The target was a PIN domain-containing protein from unclassified Candidatus Altiarchaeales.

Target sequence: MYCLDASVVVNAFMADEEGYEYSRKLLEKIRSKNIQIVVPQIILPEISAAIARKKDDENLAISLVKAFVKIPDIKLIHIDENLAMFAAEIAAKYRTRGADSLYIAVALTHKVTLITLDKEQKDRGNKILKVITPKEELSTDKLYKELVVKE

Starting binder: QREREEEREREEELRRRRRQAFWDIFLSGIDSLFKGDDGGDKAAQRRITQRIDRGLELVADDLDDDDDD

Backbone model:
């Protein structure tokens, strides 16, 4: 089970951006391995805004978000007062941005690794929990295979 | 007992197929956005939007499973 930051999902859509192939491969791994994903509900407007800005198309953005929420592997965590206050404490203590703190709070509550492409979230979040990139997560299998092949 | 197990297996297969369908709708919609697209073709984006929306409709939300969460 993982927690995914919006940056990972958005990067998988952006074939003209560096590193998109790792984000895309991670989504394919999640699909093929039946891996469960937990995310705060704020991911929906974050994805929507990113698509709408890049493609200048409101309807496309909403339709992609509708498809995203239908994927059964994805559990959207409601942002209630307890979660919001926990995220506020994280943000205050570690100087994380508001949305970044919600992802960290969800990952901590569910005891899962946070996967992100946001360098600040990763650097600050690693003081609290395991925060890695899609490339790092995929490299666990490749690193084992690479070590065996090189030896 | 065997009949119940076979029914459970059929239901699991249907869930797996729906899961695959939703993933396919999502990922293929993304792929279509960048293949042969200069980023400004609104007709192509409208066709992709319509394909996504129709795909979601065809996989069908069960009304009994429709919740706001």
């Amino acid at each position: 089970m993982y927690c995914l930051d919006a940056s990972v999902v958005v990067n998988a859509f952006m074939a003209d951006e560096e590193g998109y192939e790792y984000s895309r491969k991670l989504l394919e791994k999640i699909r093929s391995k039946n891996i469960q994903i937990v995310v705060p509900q704020i991911i929906l407007p974050e994805i929507s805004a990113a698509i709408a800005r890049k493609k200048d198309d409101e309807n496309l953005a909403i339709s992609l978000v509708k498809a995203f929420v239908k994927i059964p592997d994805i559990k959207l965590i409601h942002i209630d007062e307890n979660l919001a206050m926990f995220a506020a404490e994280i943000a205050a203590k570690y100087r994380t941005r508001g949305a970044d703190s919600l992802y960290i709070a969800v990952a901590l509550t569910h005891k899962v690794t946070l996967i992100t492409l946001d360098k600040e979230q990763k650097d600050r979040g690693n003081k609290i929990l395991k925060v890695i990139t899609p490339k790092e997560e995929l490299s666990t299998d490749k690193l084992y295979k690479e070590l065996v092949v090189k030896e | 007992q065997r009949e119940r197990e076979e029914e459970r297996e059929r239901e699991e297969e249907l869930r797996r197929r729906r899961r695959q369908a939703f993933w396919d709708i999502f990922l293929s919609g993304i792929d279509s956005l960048f293949k042969g697209d200069d980023g400004g073709d609104k007709a192509a984006q409208r066709r992709i939007t319509q394909r996504i929306d129709r795909g979601l409709e065809l996989v069908a939300d069960d009304l009994d499973d429709d919740d706001d969460d």

All structures and outcomes here were computed, with no affinity measurements behind them.

## Mutant 1: I25P, L56Y

With I25P in helix 1 and L56Y in helix 2, the binder ranked far worse than the starting design. Ile25 had only grazed target Ala67, while Leu56 had rested against target Lys66 and Ala67. The mutant could not be placed reliably on the target. Proline lacks the backbone NH that a helix needs, making it the likelier cause, though the bulkier tyrosine may have contributed.

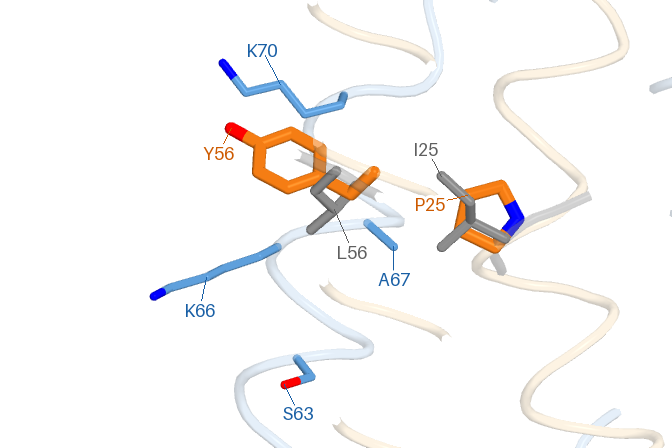
L56Y and I25P near target Lys66 and Ala67, with old side chains in gray, new ones in orange and target residues in blue. Throughout, dashed lines are the polar contacts of just the one model drawn; the text counts only contacts that most of the models share.

## Mutant 2: L27E, T49I

The pair L27E and T49I lowered predicted affinity. In helix 1, binder Leu27 had lain against target Arg24 and Arg31; glutamate formed a salt bridge to Arg31 but gave up that packing. In helix 2, Ile49 kept threonine's contacts with target Asn59 and Leu60. The bridge from binder Lys42 to target Asp56 disappeared. The new charge pair apparently did not repay these losses.

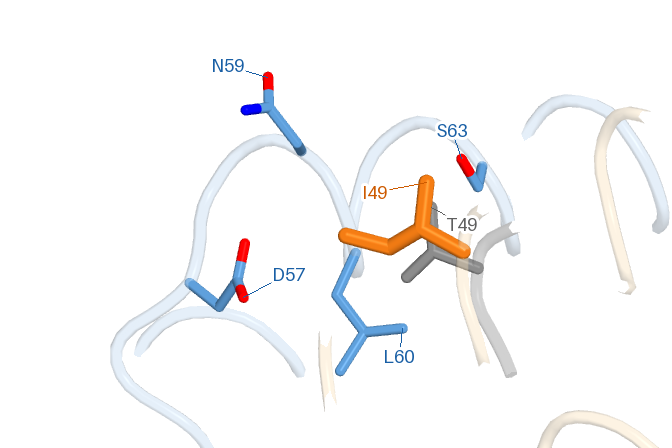
T49I beside target Asn59 and Leu60.

## Mutant 3: Q20M, F26W, F34W, I52F

Combining Q20M, F26W, F34W and I52F gave a poorer predicted binder. Gln20 had been peripheral, but the others were well engaged: Phe26 with target Phe13, Ala67, Phe68 and Ile71, Phe34 with target Phe13, Met14 and Ala15, and Ile52 with target Ser63 and Leu64. No trustworthy binding mode emerged. Enlarging these side chains together may have overfilled the interface.

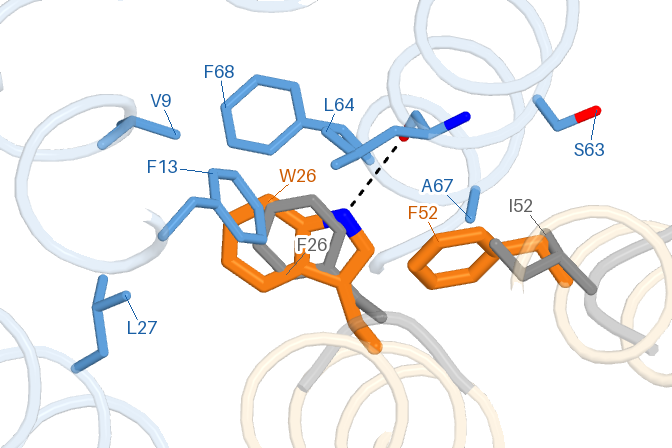
F26W and I52F among target Phe13, Leu64, Ala67 and Phe68.

## Mutant 4: F22Y, G36N

The mutant carrying F22Y and G36N ranked far better. In helix 1, Tyr22 lay against target Lys70 and Ile71 just as phenylalanine had. Loop residue Asn36 brushed target Lys55, where glycine had made no lasting contact. Binder Arg19 added packing with target Arg31 and Asn34, and binder Leu27 reached the target's Leu27. These modest changes did not readily explain so large a gain. Both mutations entered the working design.

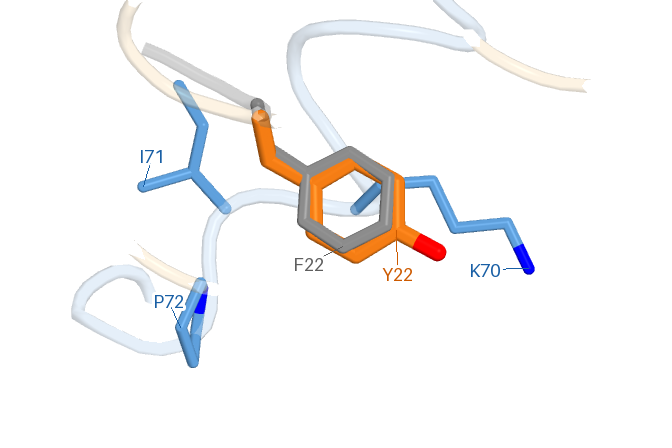
F22Y next to target Lys70, Ile71 and Pro72.

## Mutant 5: I25M, D38N

Introducing I25M and D38N was expected to reduce affinity. Met25 remained as marginal as isoleucine. In the loop, Asp38 had formed salt bridges with target Lys54 and Lys55, despite lying near the like-charged target Asp16. Neutral asparagine only skimmed Lys55, and binder Leu33 lost its backbone hydrogen bond to that lysine. Losing the bridges probably cost more than easing the repulsion returned.

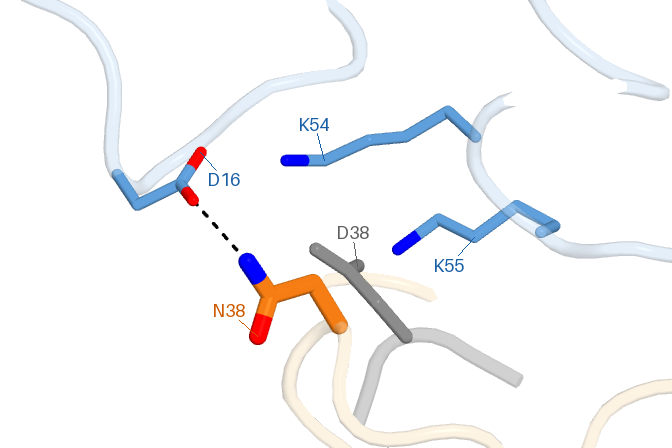
D38N near target Asp16, Lys54 and Lys55.

## Mutant 6: R15Y, I30V, F34A, D37I

Together, R15Y, I30V, F34A and D37I raised predicted affinity. Tyr15 in helix 1 reached target Pro72, where arginine had found no steady partner, and Val30 preserved isoleucine's contacts with target Ala12 and Phe13. Phe34 had leaned on target Ala15 and Tyr20; alanine touched Phe13 and Tyr20 and formed a backbone-to-backbone hydrogen bond with Ala15, perhaps because it allowed a closer approach.

In the loop, Ile37 met target Asp16, replacing an acid poorly suited to that neighbor. The gain came despite the loss of binder Asp38's salt bridges and could not be assigned to any one mutation. All four were carried forward.

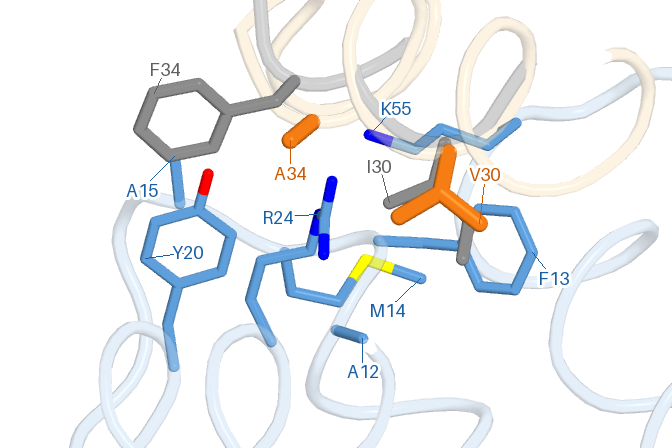
F34A and I30V beside target Ala12, Phe13, Ala15 and Tyr20.

## Mutant 7: R19M, I52M

R19M with I52M was predicted to be damaging. From helix 1, Arg19 had hydrogen-bonded to target Asn34 and the Arg31 backbone and formed a salt bridge with target Asp73. Methionine still touched Pro72 and Asp73 but could replace none of those polar bonds, a plausible reason for the decline. Met52 in helix 2 kept target Leu64 but lost Ser63, and binder Trp23 lost its hydrogen bond to Asp73.

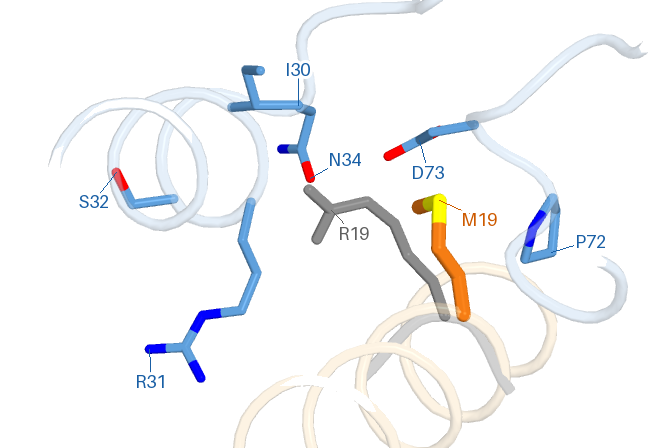
R19M near target Arg31, Asn34, Pro72 and Asp73.

## Mutant 8: G29Y, L33F, D38W, T49V

The set G29Y, L33F, D38W and T49V ranked worse than the working design. In helix 1, Tyr29 spread over target Phe13, Leu60, Ser63, Leu64 and Ala67, where glycine had hardly reached Leu64. However, Phe33 lacked leucine's contact with Phe13, and binder Phe26 lost that partner too. Trp38 found nothing to hold, and Val49 kept target Leu60 but not Asn59. The added bulk may have displaced useful packing.

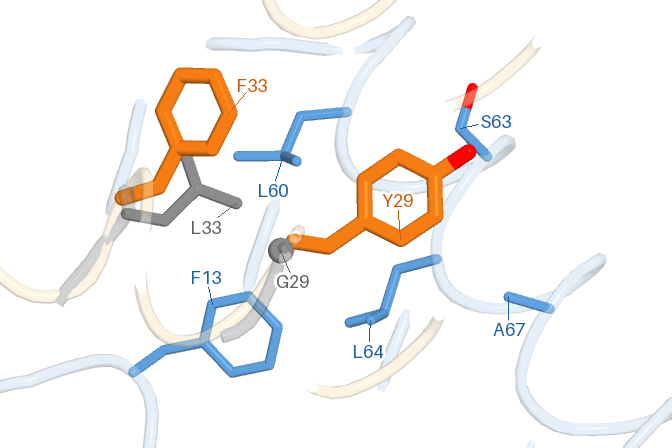
L33F and G29Y beside target Phe13, Leu60 and Leu64.

## Mutant 9: R18Y, F26I

Predicted affinity was lower with R18Y and F26I, both in helix 1. Tyr18 lost arginine's glancing contacts with target Lys70 and Pro72. Ile26 still met target Ala67, Phe68 and Ile71 but no longer Phe13, and binder Leu27 lost its packing. The phenylalanine ring seemed better shaped to span this hydrophobic patch.

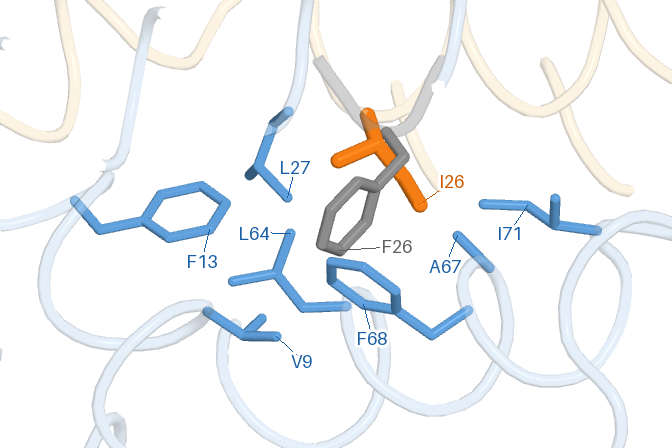
F26I among target Phe13, Ala67, Phe68 and Ile71.

## Mutant 10: R18K, D53N

The mutations R18K and D53N were predicted to be tolerated, ranking about level with the working design. Lys18 stayed at the fringe, near target Pro72. In helix 2, Asn53 hydrogen-bonded to target Ser63 as aspartate had, suggesting that this bond needed no charge. Neither mutation was kept.

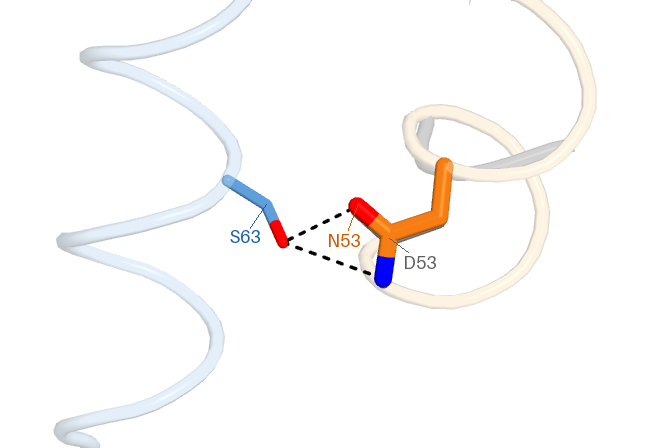
D53N beside target Ser63.

## Mutant 11: L27K, L56T

L27K and L56T left predicted affinity essentially unchanged. Binder Lys27 kept the contact with target Leu27, exchanged Arg24 for Glu28 and Arg31, and formed a salt bridge with Glu28. The shorter Thr56 lost target Lys66 and only skimmed Ala67. Elsewhere, binder Asp64 gained a bridge to target Lys70, while binder Asp31 lost its bridge to Arg24. Gains and losses may have canceled, and the working design stayed as it was.

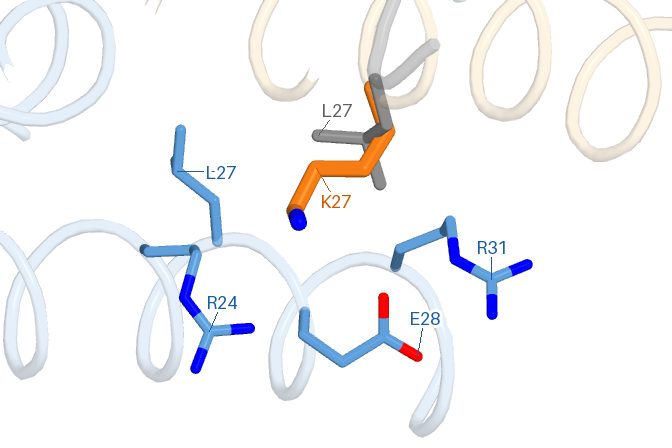
L27K among target Arg24, Leu27, Glu28 and Arg31.

## Mutant 12: Y22F, A34D, Q45D, D64E

Y22F, A34D, Q45D and D64E produced a much poorer predicted binder. Phe22 retained tyrosine's contacts, and Glu64, like aspartate, had no steady partner. Asp34 hydrogen-bonded to target Tyr20 but gave up alanine's packing and its backbone bond to Ala15.

In helix 2, Gln45 had hydrogen-bonded to target Asp57 and the Lys55 backbone. Aspartate instead formed a salt bridge with Lys55 while placing negative charge beside Asp57. These two acids were plausible causes, though removing Tyr22's hydroxyl also undid part of an earlier, advantageous pair of mutations.

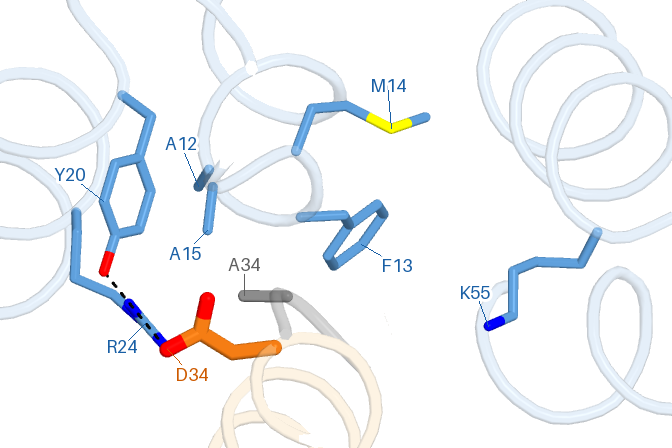
A34D near target Phe13, Ala15 and Tyr20.

## Mutant 13: Q45I, I52P

Placing Q45I and I52P in helix 2 was expected to reduce affinity sharply. The prediction did not settle on a reliable complex. An isoleucine side chain could not supply Gln45's hydrogen bonds, and proline probably distorted the helix where Ile52 had met target Ser63 and Leu64.

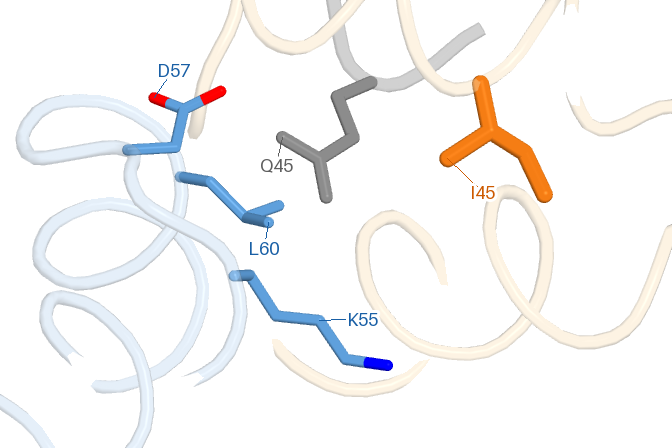
Q45I near target Lys55, Asp57 and Leu60, with the mutant laid onto the earlier design's pose.

## Mutant 14: F26M, L27I, A34M, L56K

With F26M, L27I, A34M and L56K, the binder ranked far worse. Its position on the target was uncertain, so only the old contacts offered clues. Met26 removed the ring from the hydrophobic patch, Ile27 changed the shape facing target Arg24, Met34 added length beside the backbone bond to target Ala15, and Lys56 put positive charge near target Lys66. Any of these could have contributed.

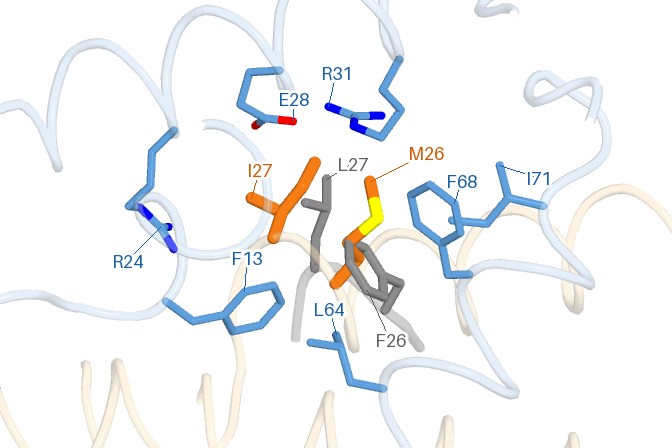
F26M and L27I near target Phe13, Arg24, Arg31 and Phe68.

## Mutant 15: L27W, L33I

L27W and L33I, both in helix 1, were predicted to be advantageous. Trp27 retained leucine's contacts with target Arg24 and Leu27, extended to Ala12, Glu28 and Arg31, and hydrogen-bonded to Glu28. Its broad ring and NH donor appeared to suit this mix of hydrocarbon and charged groups. Ile33 kept leucine's contacts with target Phe13, Lys55 and Leu60 and added Leu64. Although binder Trp23 lost its bond to target Asp73, both mutations joined the working design.

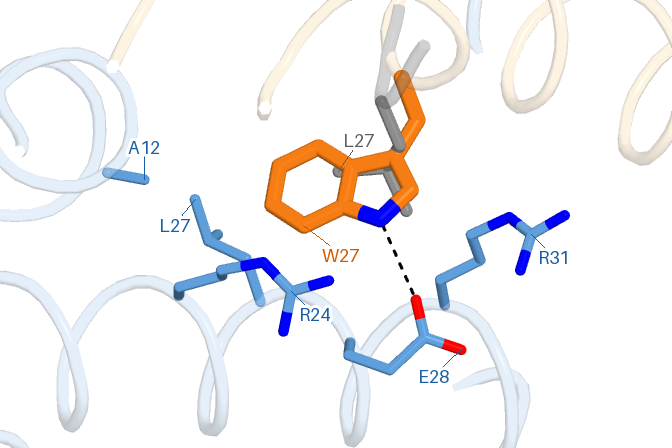
L27W against target Ala12, Arg24, Leu27, Glu28 and Arg31.

## Mutant 16: W27Y, I52L

The combination of W27Y and I52L ranked worse. Tyr27 still touched target Arg24, Glu28 and Arg31, but lost Ala12, Leu27 and the hydrogen bond to Glu28. Leu52 had the same target partners as isoleucine, so the smaller ring at position 27 was the likelier cause.

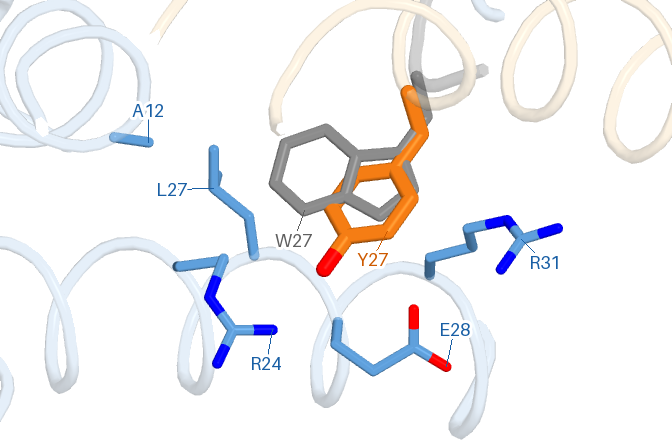
W27Y among target Ala12, Arg24, Leu27, Glu28 and Arg31.

## What the predictions favored

Mutant 15 was the best design overall, ranking far better than the start with a confidently predicted interface. It carried R15Y, F22Y, L27W, I30V, L33I, F34A, G36N and D37I.

Final binder: QREREEEREREEELYRRRRQAYWDIFWSGVDSIAKNIDGGDKAAQRRITQRIDRGLELVADDLDDDDDD

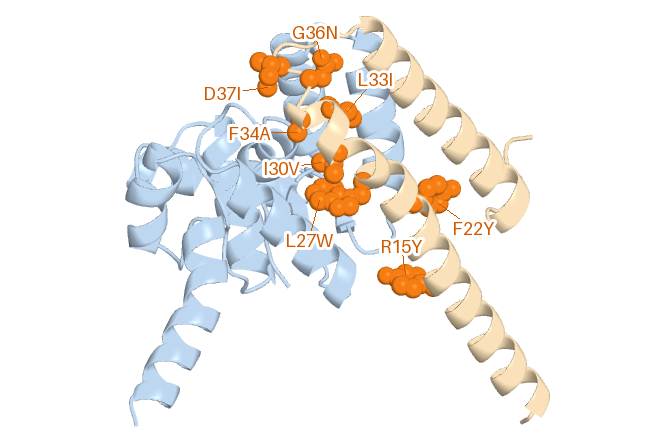
The final complex, with the target in pale blue, the binder in pale orange and side chains that differ from the start as orange spheres.

Because mutations always came in groups, preferences at single positions remained inferences. The predictions favored a hydrophobic face on helix 1: Phe26 across target Phe13, Ala67, Phe68 and Ile71, with Tyr22 and Trp23 nearby, and compact Val30, Ile33 and Ala34 around Phe13. Tryptophan suited position 27, between target Arg24 and Arg31 and in reach of Glu28. On helix 2, Ile52 and Leu56 covered the target helix from Ser63 to Ala67.

At the edges, the predictions favored matched polar groups: binder Arg19 toward target Asn34 and Asp73, Asp38 near the target's lysines, neutral Gln45 beside target Asp57, and aspartate or asparagine at 53 for target Ser63. They disfavored prolines within the helices, several large additions at once, replacing Phe26, and acids at binder positions 27, 34 or 45, even when these formed a new polar bond.